Mutating a minibinder against Xanthomonas RNA pyrophosphohydrolase

The target is RNA pyrophosphohydrolase from Xanthomonas campestris pv. campestris.

Target sequence: MIDPDGFRPNVGIVLMREDGQVFWARRVRRDGWQFPQGGMNTDETPVEAMYRELREETGLLPEHVELLGATPGWLRYRLPSRAVRRNERQVCIGQKQVWFLLQFTGQESHLKLDHTDSPEFDHWRWVDFWYPVEHVVMFKRGVYARALRHLAPLAQTVAGPAAVGVMPQRALEAWLPGSSAAGHDRPRKRPRKRGGVLPVRINND

Starting binder sequence: SDDEALLEFVEAMREASRTDQSFQWLLQEPRLKAMLEELEEARDAAEIRAVFRRYSRRGGRSSLLALFFTASGDAELAERVAELIR

Modelled complex:
Amino acid sequence: MIDPDGFRPNVGIVLMREDGQVFWARRVRRDGWQFPQGGMNTDETPVEAMYRELREETGLLPEHVELLGATPGWLRYRLPSRAVRRNERQVCIGQKQVWFLLQFTGQESHLKLDHTDSPEFDHWRWVDFWYPVEHVVMFKRGVYARALRHLAPLAQTVAGPAAVGVMPQRALEAWLPGSSAAGHDRPRKRPRKRGGVLPVRINND
Amino acid sequence: SDDEALLEFVEAMREASRTDQSFQWLLQEPRLKAMLEELEEARDAAEIRAVFRRYSRRGGRSSLLALFFTASGDAELAERVAELIR
């Protein structure tokens, strides 16, 4: 379902080991590697959708993880123009997401990417906490950076600051629309209400 | 005192449950919701410690640290409170 502003509600999953590494998976299609994520059904809470997507995409059950945290509110990103289907009654222009940080407490033998009729992923590996921000498809890099920035302090209480590290400067510069443009001196300006500037997204206050 | 710190921290959790969207997302998880409901019945620091110890054994130390951090926004305080309930 698409909200009045054209955004589809969605959940994302950062599945982290106690050592700070995170689950990173390759889609069976040619979109490359990403975190587990998926749309919410009409009657689901975000947590219900998160556990459903966890099971569908990785085979993991709630007893294999501990919920550590979530992002505040919705994090929005727009689809690239080529992905927008303009000839539909409800045009989807983007996604709005709640991101969850889960600690992996199971065993790797519990990961079963091919247990459904329509697997989302065909390969997976553990990567450093910030690696995905530089390697996900370009139009998702902004929302990834924002999600991991919110979750990083919490991840640090589990894995320690050294294991989590800091967002690479190059990744931050790549996400900020116009931030590297001449004359844009953008001091960080939080908190601001709707319409405020986020470090990595203009359309998320 | 340590008891005052625990009581103050539980009140911070109660306030976060009403006002903090990240904490509200966390409380959609049934195990964490059940813990908060038990804390609402606790009358003193000893009862609060008993609730936290029960849930530490079920949900692990990481879940308690996440709740403490989310309620306080302070990792050092979260670790301190976790030590007080050991």

All structures and outcomes here are computed, with each mutant judged by a score of its predicted interface and none by experiment.

The first mutant combines Q28H, S63H and F69W, and computed binding goes down sharply. In the starting binder, Gln28 touches target Thr45 and Val47, Ser63 makes a backbone hydrogen bond to target Glu66, and Phe69 lies against target Pro153, Leu154 and Thr157. The mutant has no reliable placement, so the damage can't be traced to one mutation.

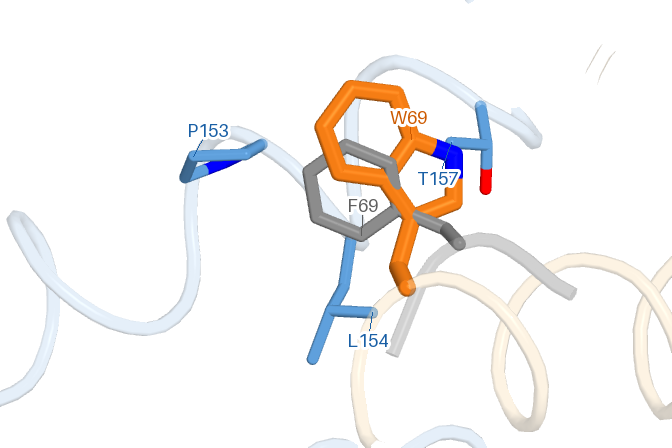
F69W near target Pro153, Leu154 and Thr157, with the old side chain gray, the new one orange and target residues blue. Dashes in these pictures mark polar contacts in a single prediction; the text counts only contacts that most of the models share.

With S63Q and E79H, computed binding goes up. In helix 5, Gln63 keeps the backbone bond to target Glu66 and adds a hydrogen bond to the Leu67 backbone. In helix 6, Glu79 had no steady partner, whereas His79 bonds to the backbone of target Thr157. Either could explain the gain, and both carry forward in the best design so far.

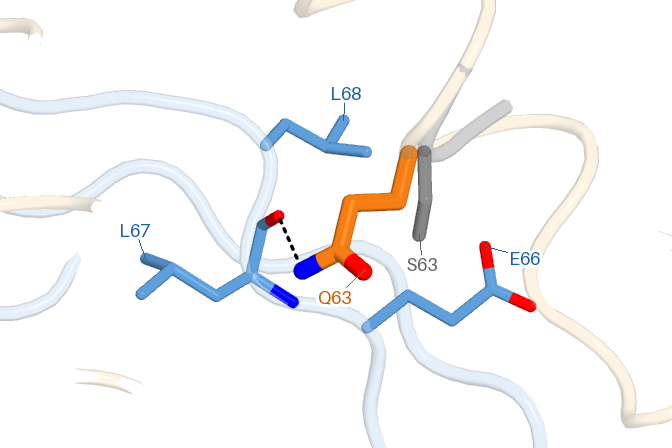
S63Q beside target Glu66, Leu67 and Leu68.

Q21L with A66L is far inferior by the score. Binder Gln21 had hydrogen-bonded to the backbone of target Gly73, and Ala66 sat against target Leu68 and Leu154, but now the docking is uncertain. Losing a polar group or crowding a snug site could be responsible.

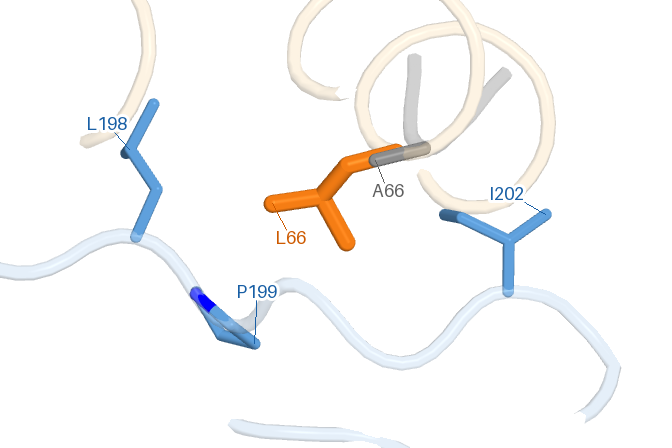
A66L, with the old binder laid onto the new pose, near target Leu198, Pro199 and Ile202.

Pairing L26W with A66L also sends computed binding far down. Leu26, in binder helix 2, had rested against target Leu67 and Gly69. Both mutations enlarge side chains already in contact, so crowding is plausible, though there is no dependable complex to confirm it.

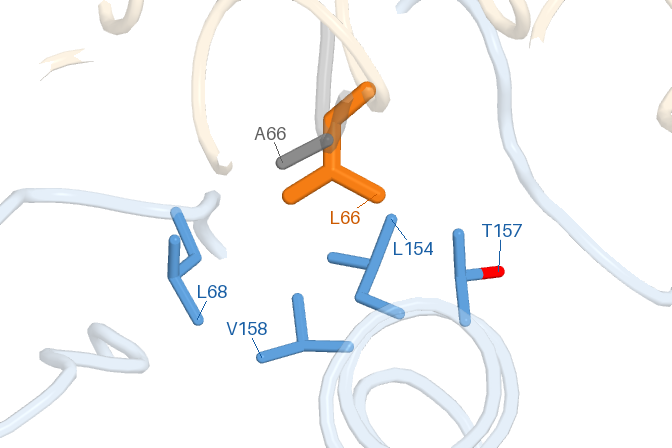
A66L among target Leu68, Leu154, Thr157 and Val158.

S22L alone is computed to be unfavorable. Binder Ser22 touched target Pro72, while leucine meets Ala70 instead, and binder Trp25 loses its own contact with that alanine. The larger side chain may be competing with its neighbor for space.

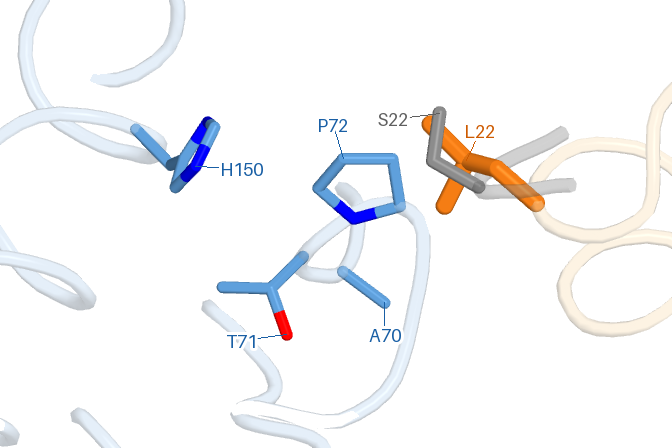
S22L near target Ala70, Thr71, Pro72 and His150.

Computed binding drops steeply with L26S. The leucine's fit against target Leu67 and Gly69 gives way to an uncertain complex. A small polar serine presumably cannot replace that hydrophobic contact.

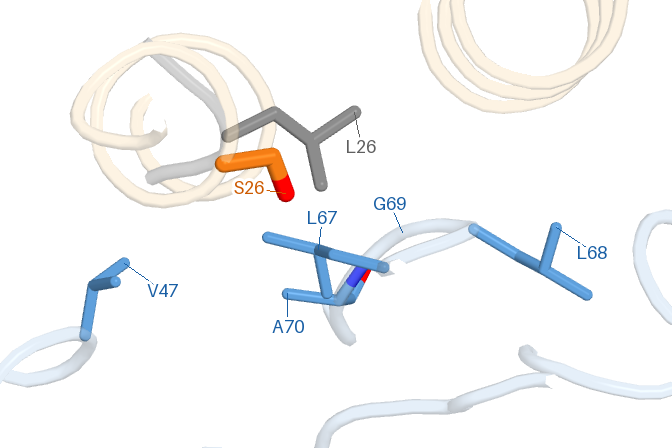
L26S near target Val47, Leu67, Leu68, Gly69 and Ala70.

Together, S22A, S62R and H79R leave computed binding about level. Binder Ala22 still touches target Pro72. Arg62 trades serine's hydrogen bonds with target Glu66 and Gln103 for a salt bridge to Glu18 and contact with Gln103 and Val158, while Arg79 loses histidine's hold on target Thr157. Gains and losses may cancel, and the mutations are not kept.

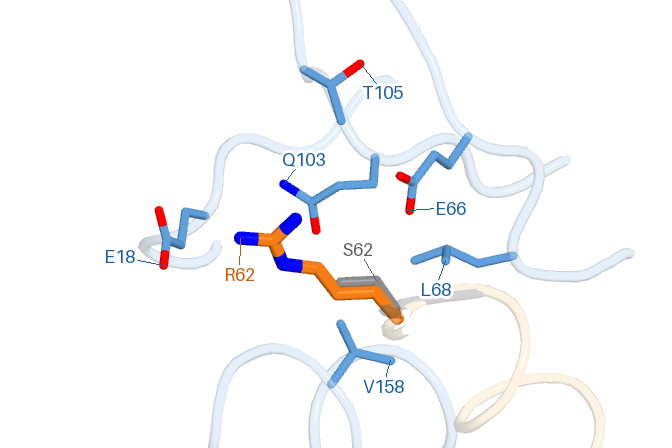
S62R near target Glu18, Glu66, Gln103 and Val158.

Q21E is superior by the score and joins the best design so far. The glutamate gives up glutamine's hydrogen bond to target Gly73 but lies against both Pro72 and Gly73. Binder Ser22 and Trp25 gain hydrogen bonds to the backbone of target Ala70 and Gly73 respectively, suggesting that helix 2 settles better against this stretch.

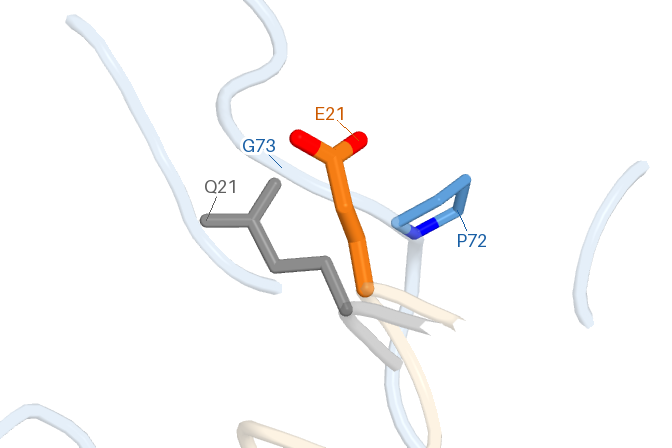
Q21E beside target Pro72 and Gly73.

With S62R by itself, computed binding goes down. Arginine replaces serine's hydrogen bond to target Gln103 with a salt bridge to Glu66 and contact with Gln103 and Val158. Meanwhile binder Gln63 loses its backbone bond to target Glu66, and binder Ala75 leaves target Thr157. The new charge pair apparently doesn't cover those costs.

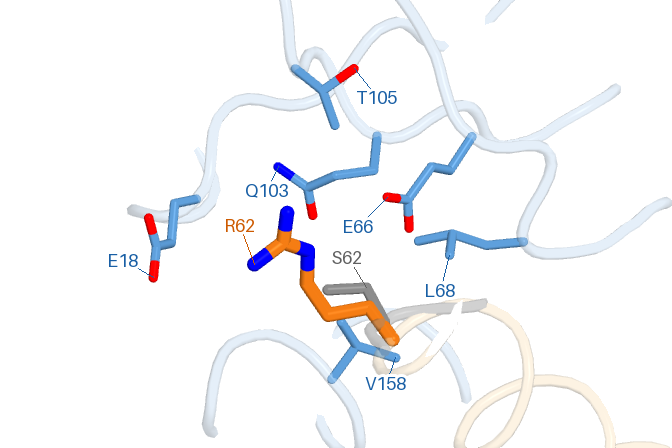
S62R with target Glu18, Glu66, Gln103 and Val158 around it.

The combination of D20N, G60S and S62R is computed to be favorable, and all three carry forward. Binder Arg62 now forms salt bridges with both target Glu18 and Glu66. In the preceding loop, Ser60 hydrogen-bonds to target Glu66, which glycine only grazed. Binder position 20 has no steady contact before or after. Ser60 may help position the arginine, but its effect isn't separated from that of Asn20.

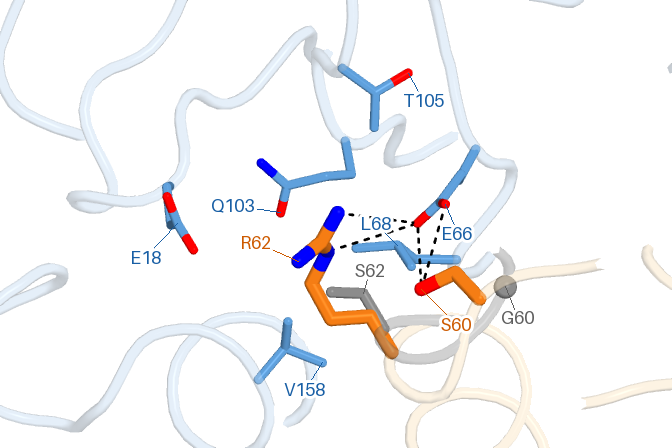
S62R and G60S near target Glu18, Glu66, Gln103 and Val158.

A5L plus W25L makes little difference to the score and is not retained. Binder position 5 stays off the interface. Leu25 keeps tryptophan's contacts with target Pro46 and Ala70 but loses Gly73, Trp74 and Val98, so the retained contacts may be the ones that matter most.

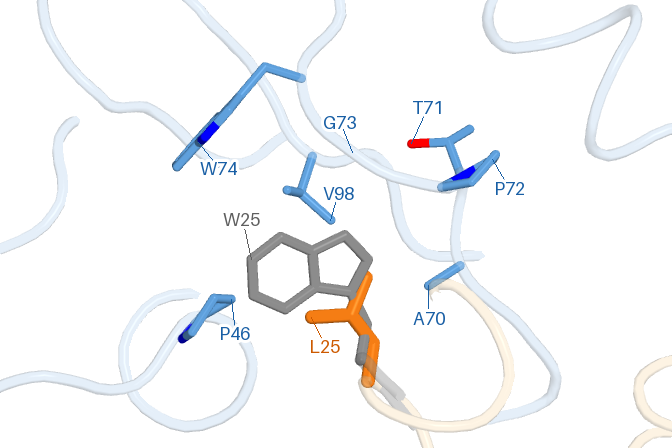
W25L near target Pro46, Ala70, Gly73, Trp74 and Val98.

A66F is computed to be strongly unfavorable. Where alanine fitted against target Leu68 and Leu154, the ring meets Leu68, Thr157 and Val158, and binder Arg62 loses its salt bridge to target Glu66 and its contact with Val158. The bulk probably disturbs how helix 5 sits.

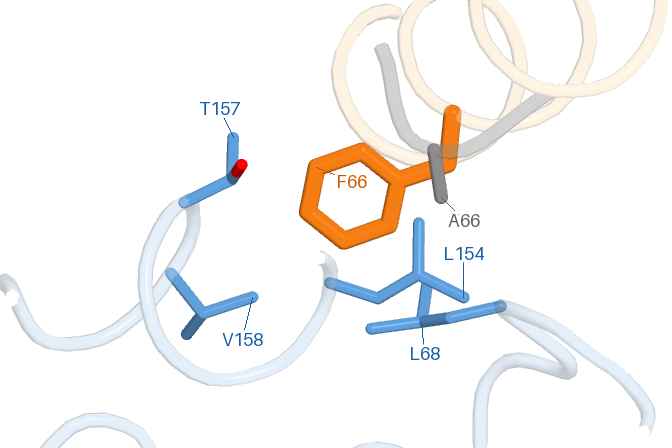
A66F among target Leu68, Leu154, Thr157 and Val158.

Computed binding holds roughly steady with A75P, which is not kept. Alanine's contact with target Thr157 becomes marginal with proline, suggesting that this spot in binder helix 6 contributes little.

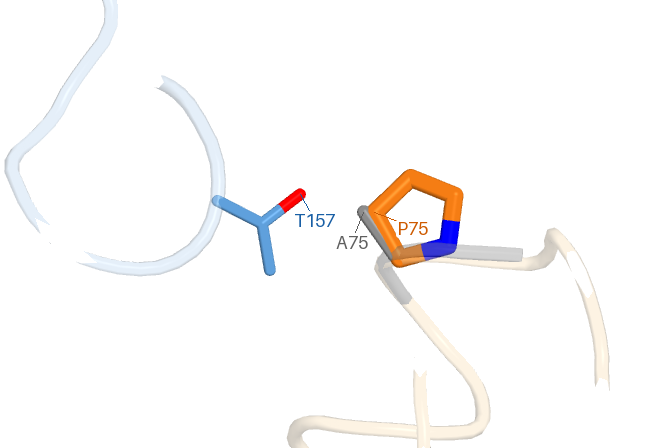
A75P beside target Thr157.

The mutant carrying L65V, A66L and H79R is inferior by the score. Shortening binder Leu65 weakens its contact with target Thr157, which position 79 only brushes either way. Leu66 adds that threonine to alanine's contacts, while binder Phe69 loses it. Crowding at 66 would fit, although it isn't isolated here.

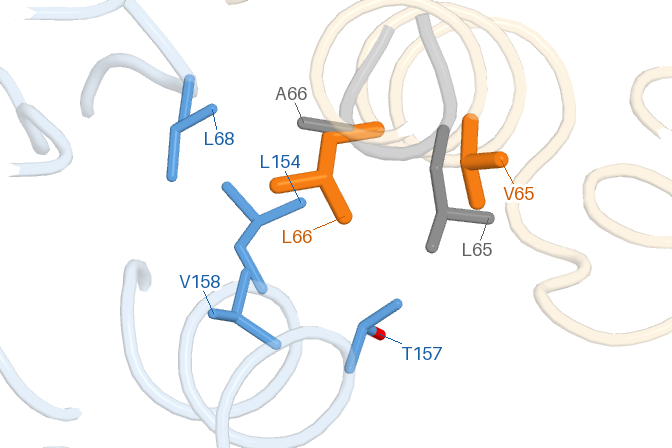
A66L and L65V near target Leu68, Leu154, Thr157 and Val158.

W25L with L84I scores about the same as the best design so far, which stays in place. Binder position 84 has no steady target contact with either residue. Leu25 again keeps only target Pro46 and Ala70, supporting the idea that a smaller hydrophobic side chain suffices.

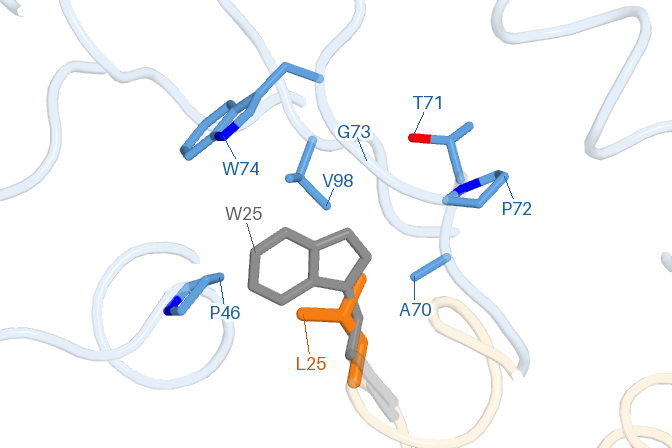
W25L with target Pro46, Ala70, Gly73, Trp74 and Val98 nearby.

Computed binding falls with E21P and F69Y. Binder Tyr69 keeps phenylalanine's contacts with target Pro153, Leu154 and Thr157. Pro21 holds target Pro72 but loses Gly73, and the bridge from binder Arg62 to target Glu66 disappears. Proline's rigid backbone is a possible cause, but the tyrosine can't be excluded.

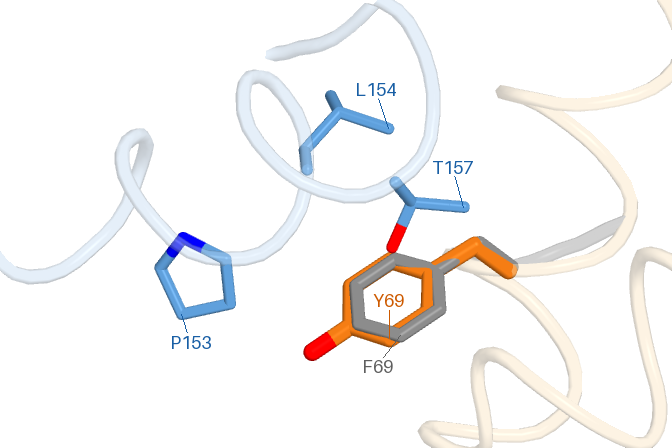
F69Y near target Pro153, Leu154 and Thr157.

The reversion E21Q is computed to be unfavorable. Both side chains touch target Pro72 and Gly73, so the contacts don't explain it, but the result agrees with the earlier preference for glutamate.

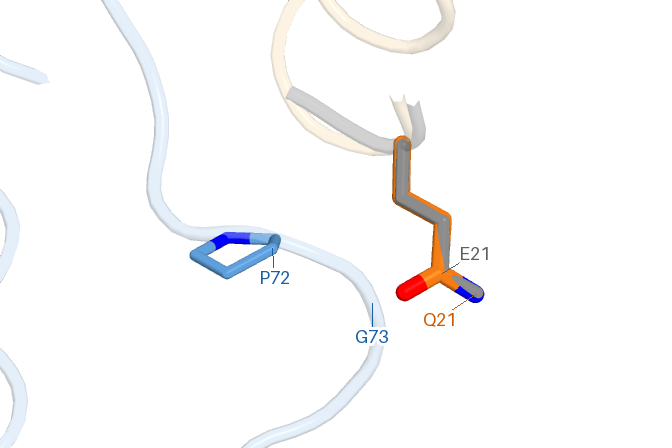
E21Q beside target Pro72 and Gly73.

A66G with F69Y is about neutral by the score and is not adopted. Binder Gly66 only skims target Leu68 and Leu154, where alanine sat closely, while Tyr69 keeps the ring's contacts and binder Leu65 gains target Val158. In this pairing, less bulk at 66 and a hydroxyl at 69 are tolerated.

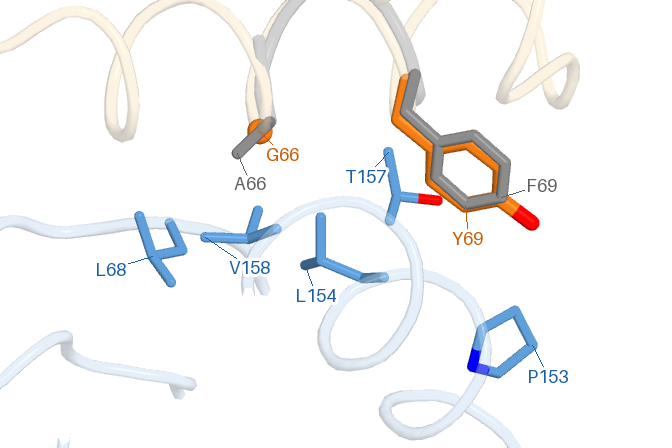
F69Y and A66G near target Leu68, Pro153, Leu154, Thr157 and Val158.

With Q28L, Q63F and H79Q, computed binding goes down a long way. Binder Leu28 loses glutamine's contact with target Thr45 and its hydrogen bond to the Val47 backbone. Phe63 touches target Glu66 but loses the bond to the Leu67 backbone, and Gln79 gives up a faint contact with target Thr157. Removing the amides that bond to the target's backbone is a likely cause, though no single mutation can be blamed.

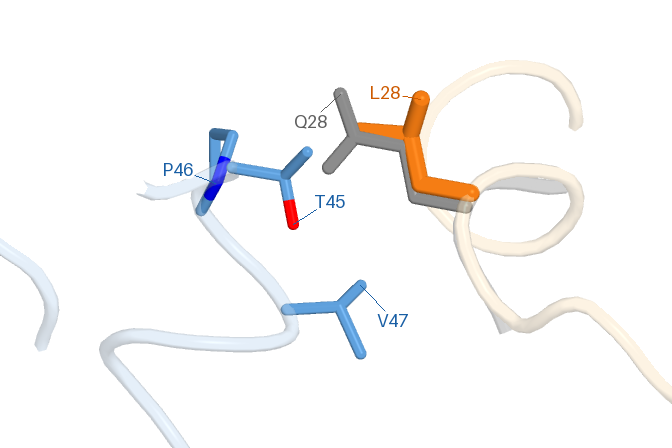
Q28L near target Thr45, Pro46 and Val47.

The best design overall carries D20N, Q21E, G60S, S62R, S63Q and E79H. It is far superior to the start by the score, and its interface is confidently predicted.

Final sequence: SDDEALLEFVEAMREASRTNESFQWLLQEPRLKAMLEELEEARDAAEIRAVFRRYSRRGSRRQLLALFFTASGDAELAHRVAELIR

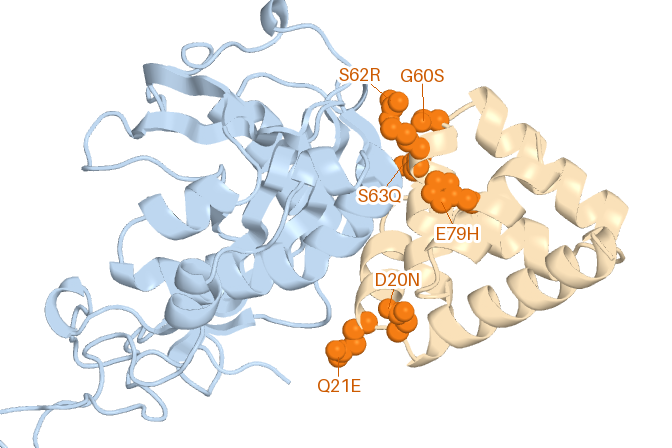
The final complex, with the target pale blue, the binder pale orange and side chains that differ from the start as orange spheres.

For this target, the predictions favor an interface carried by binder helices 2 and 5. Helix 2 does best with glutamate at 21 beside target Pro72 and Gly73, tryptophan or leucine at 25 against target Pro46 and Ala70, and leucine at 26 against target Leu67 and Gly69. Helix 5 wants a small residue at 66 facing target Leu68 and Leu154, with phenylalanine, or perhaps tyrosine, at 69 over target Pro153, Leu154 and Thr157.

Around that core, the favored design is polar. Binder Gln28 and Gln63 hydrogen-bond to the target's backbone, and Arg62 pairs with target Glu18 and Glu66, although the arginine comes with a computed gain only alongside Ser60 and Asn20. The predictions argue against bulk at binder position 66, leucine at 22 and serine at 26, and, less certainly, against replacing the glutamines at 28 and 63 with hydrophobic residues.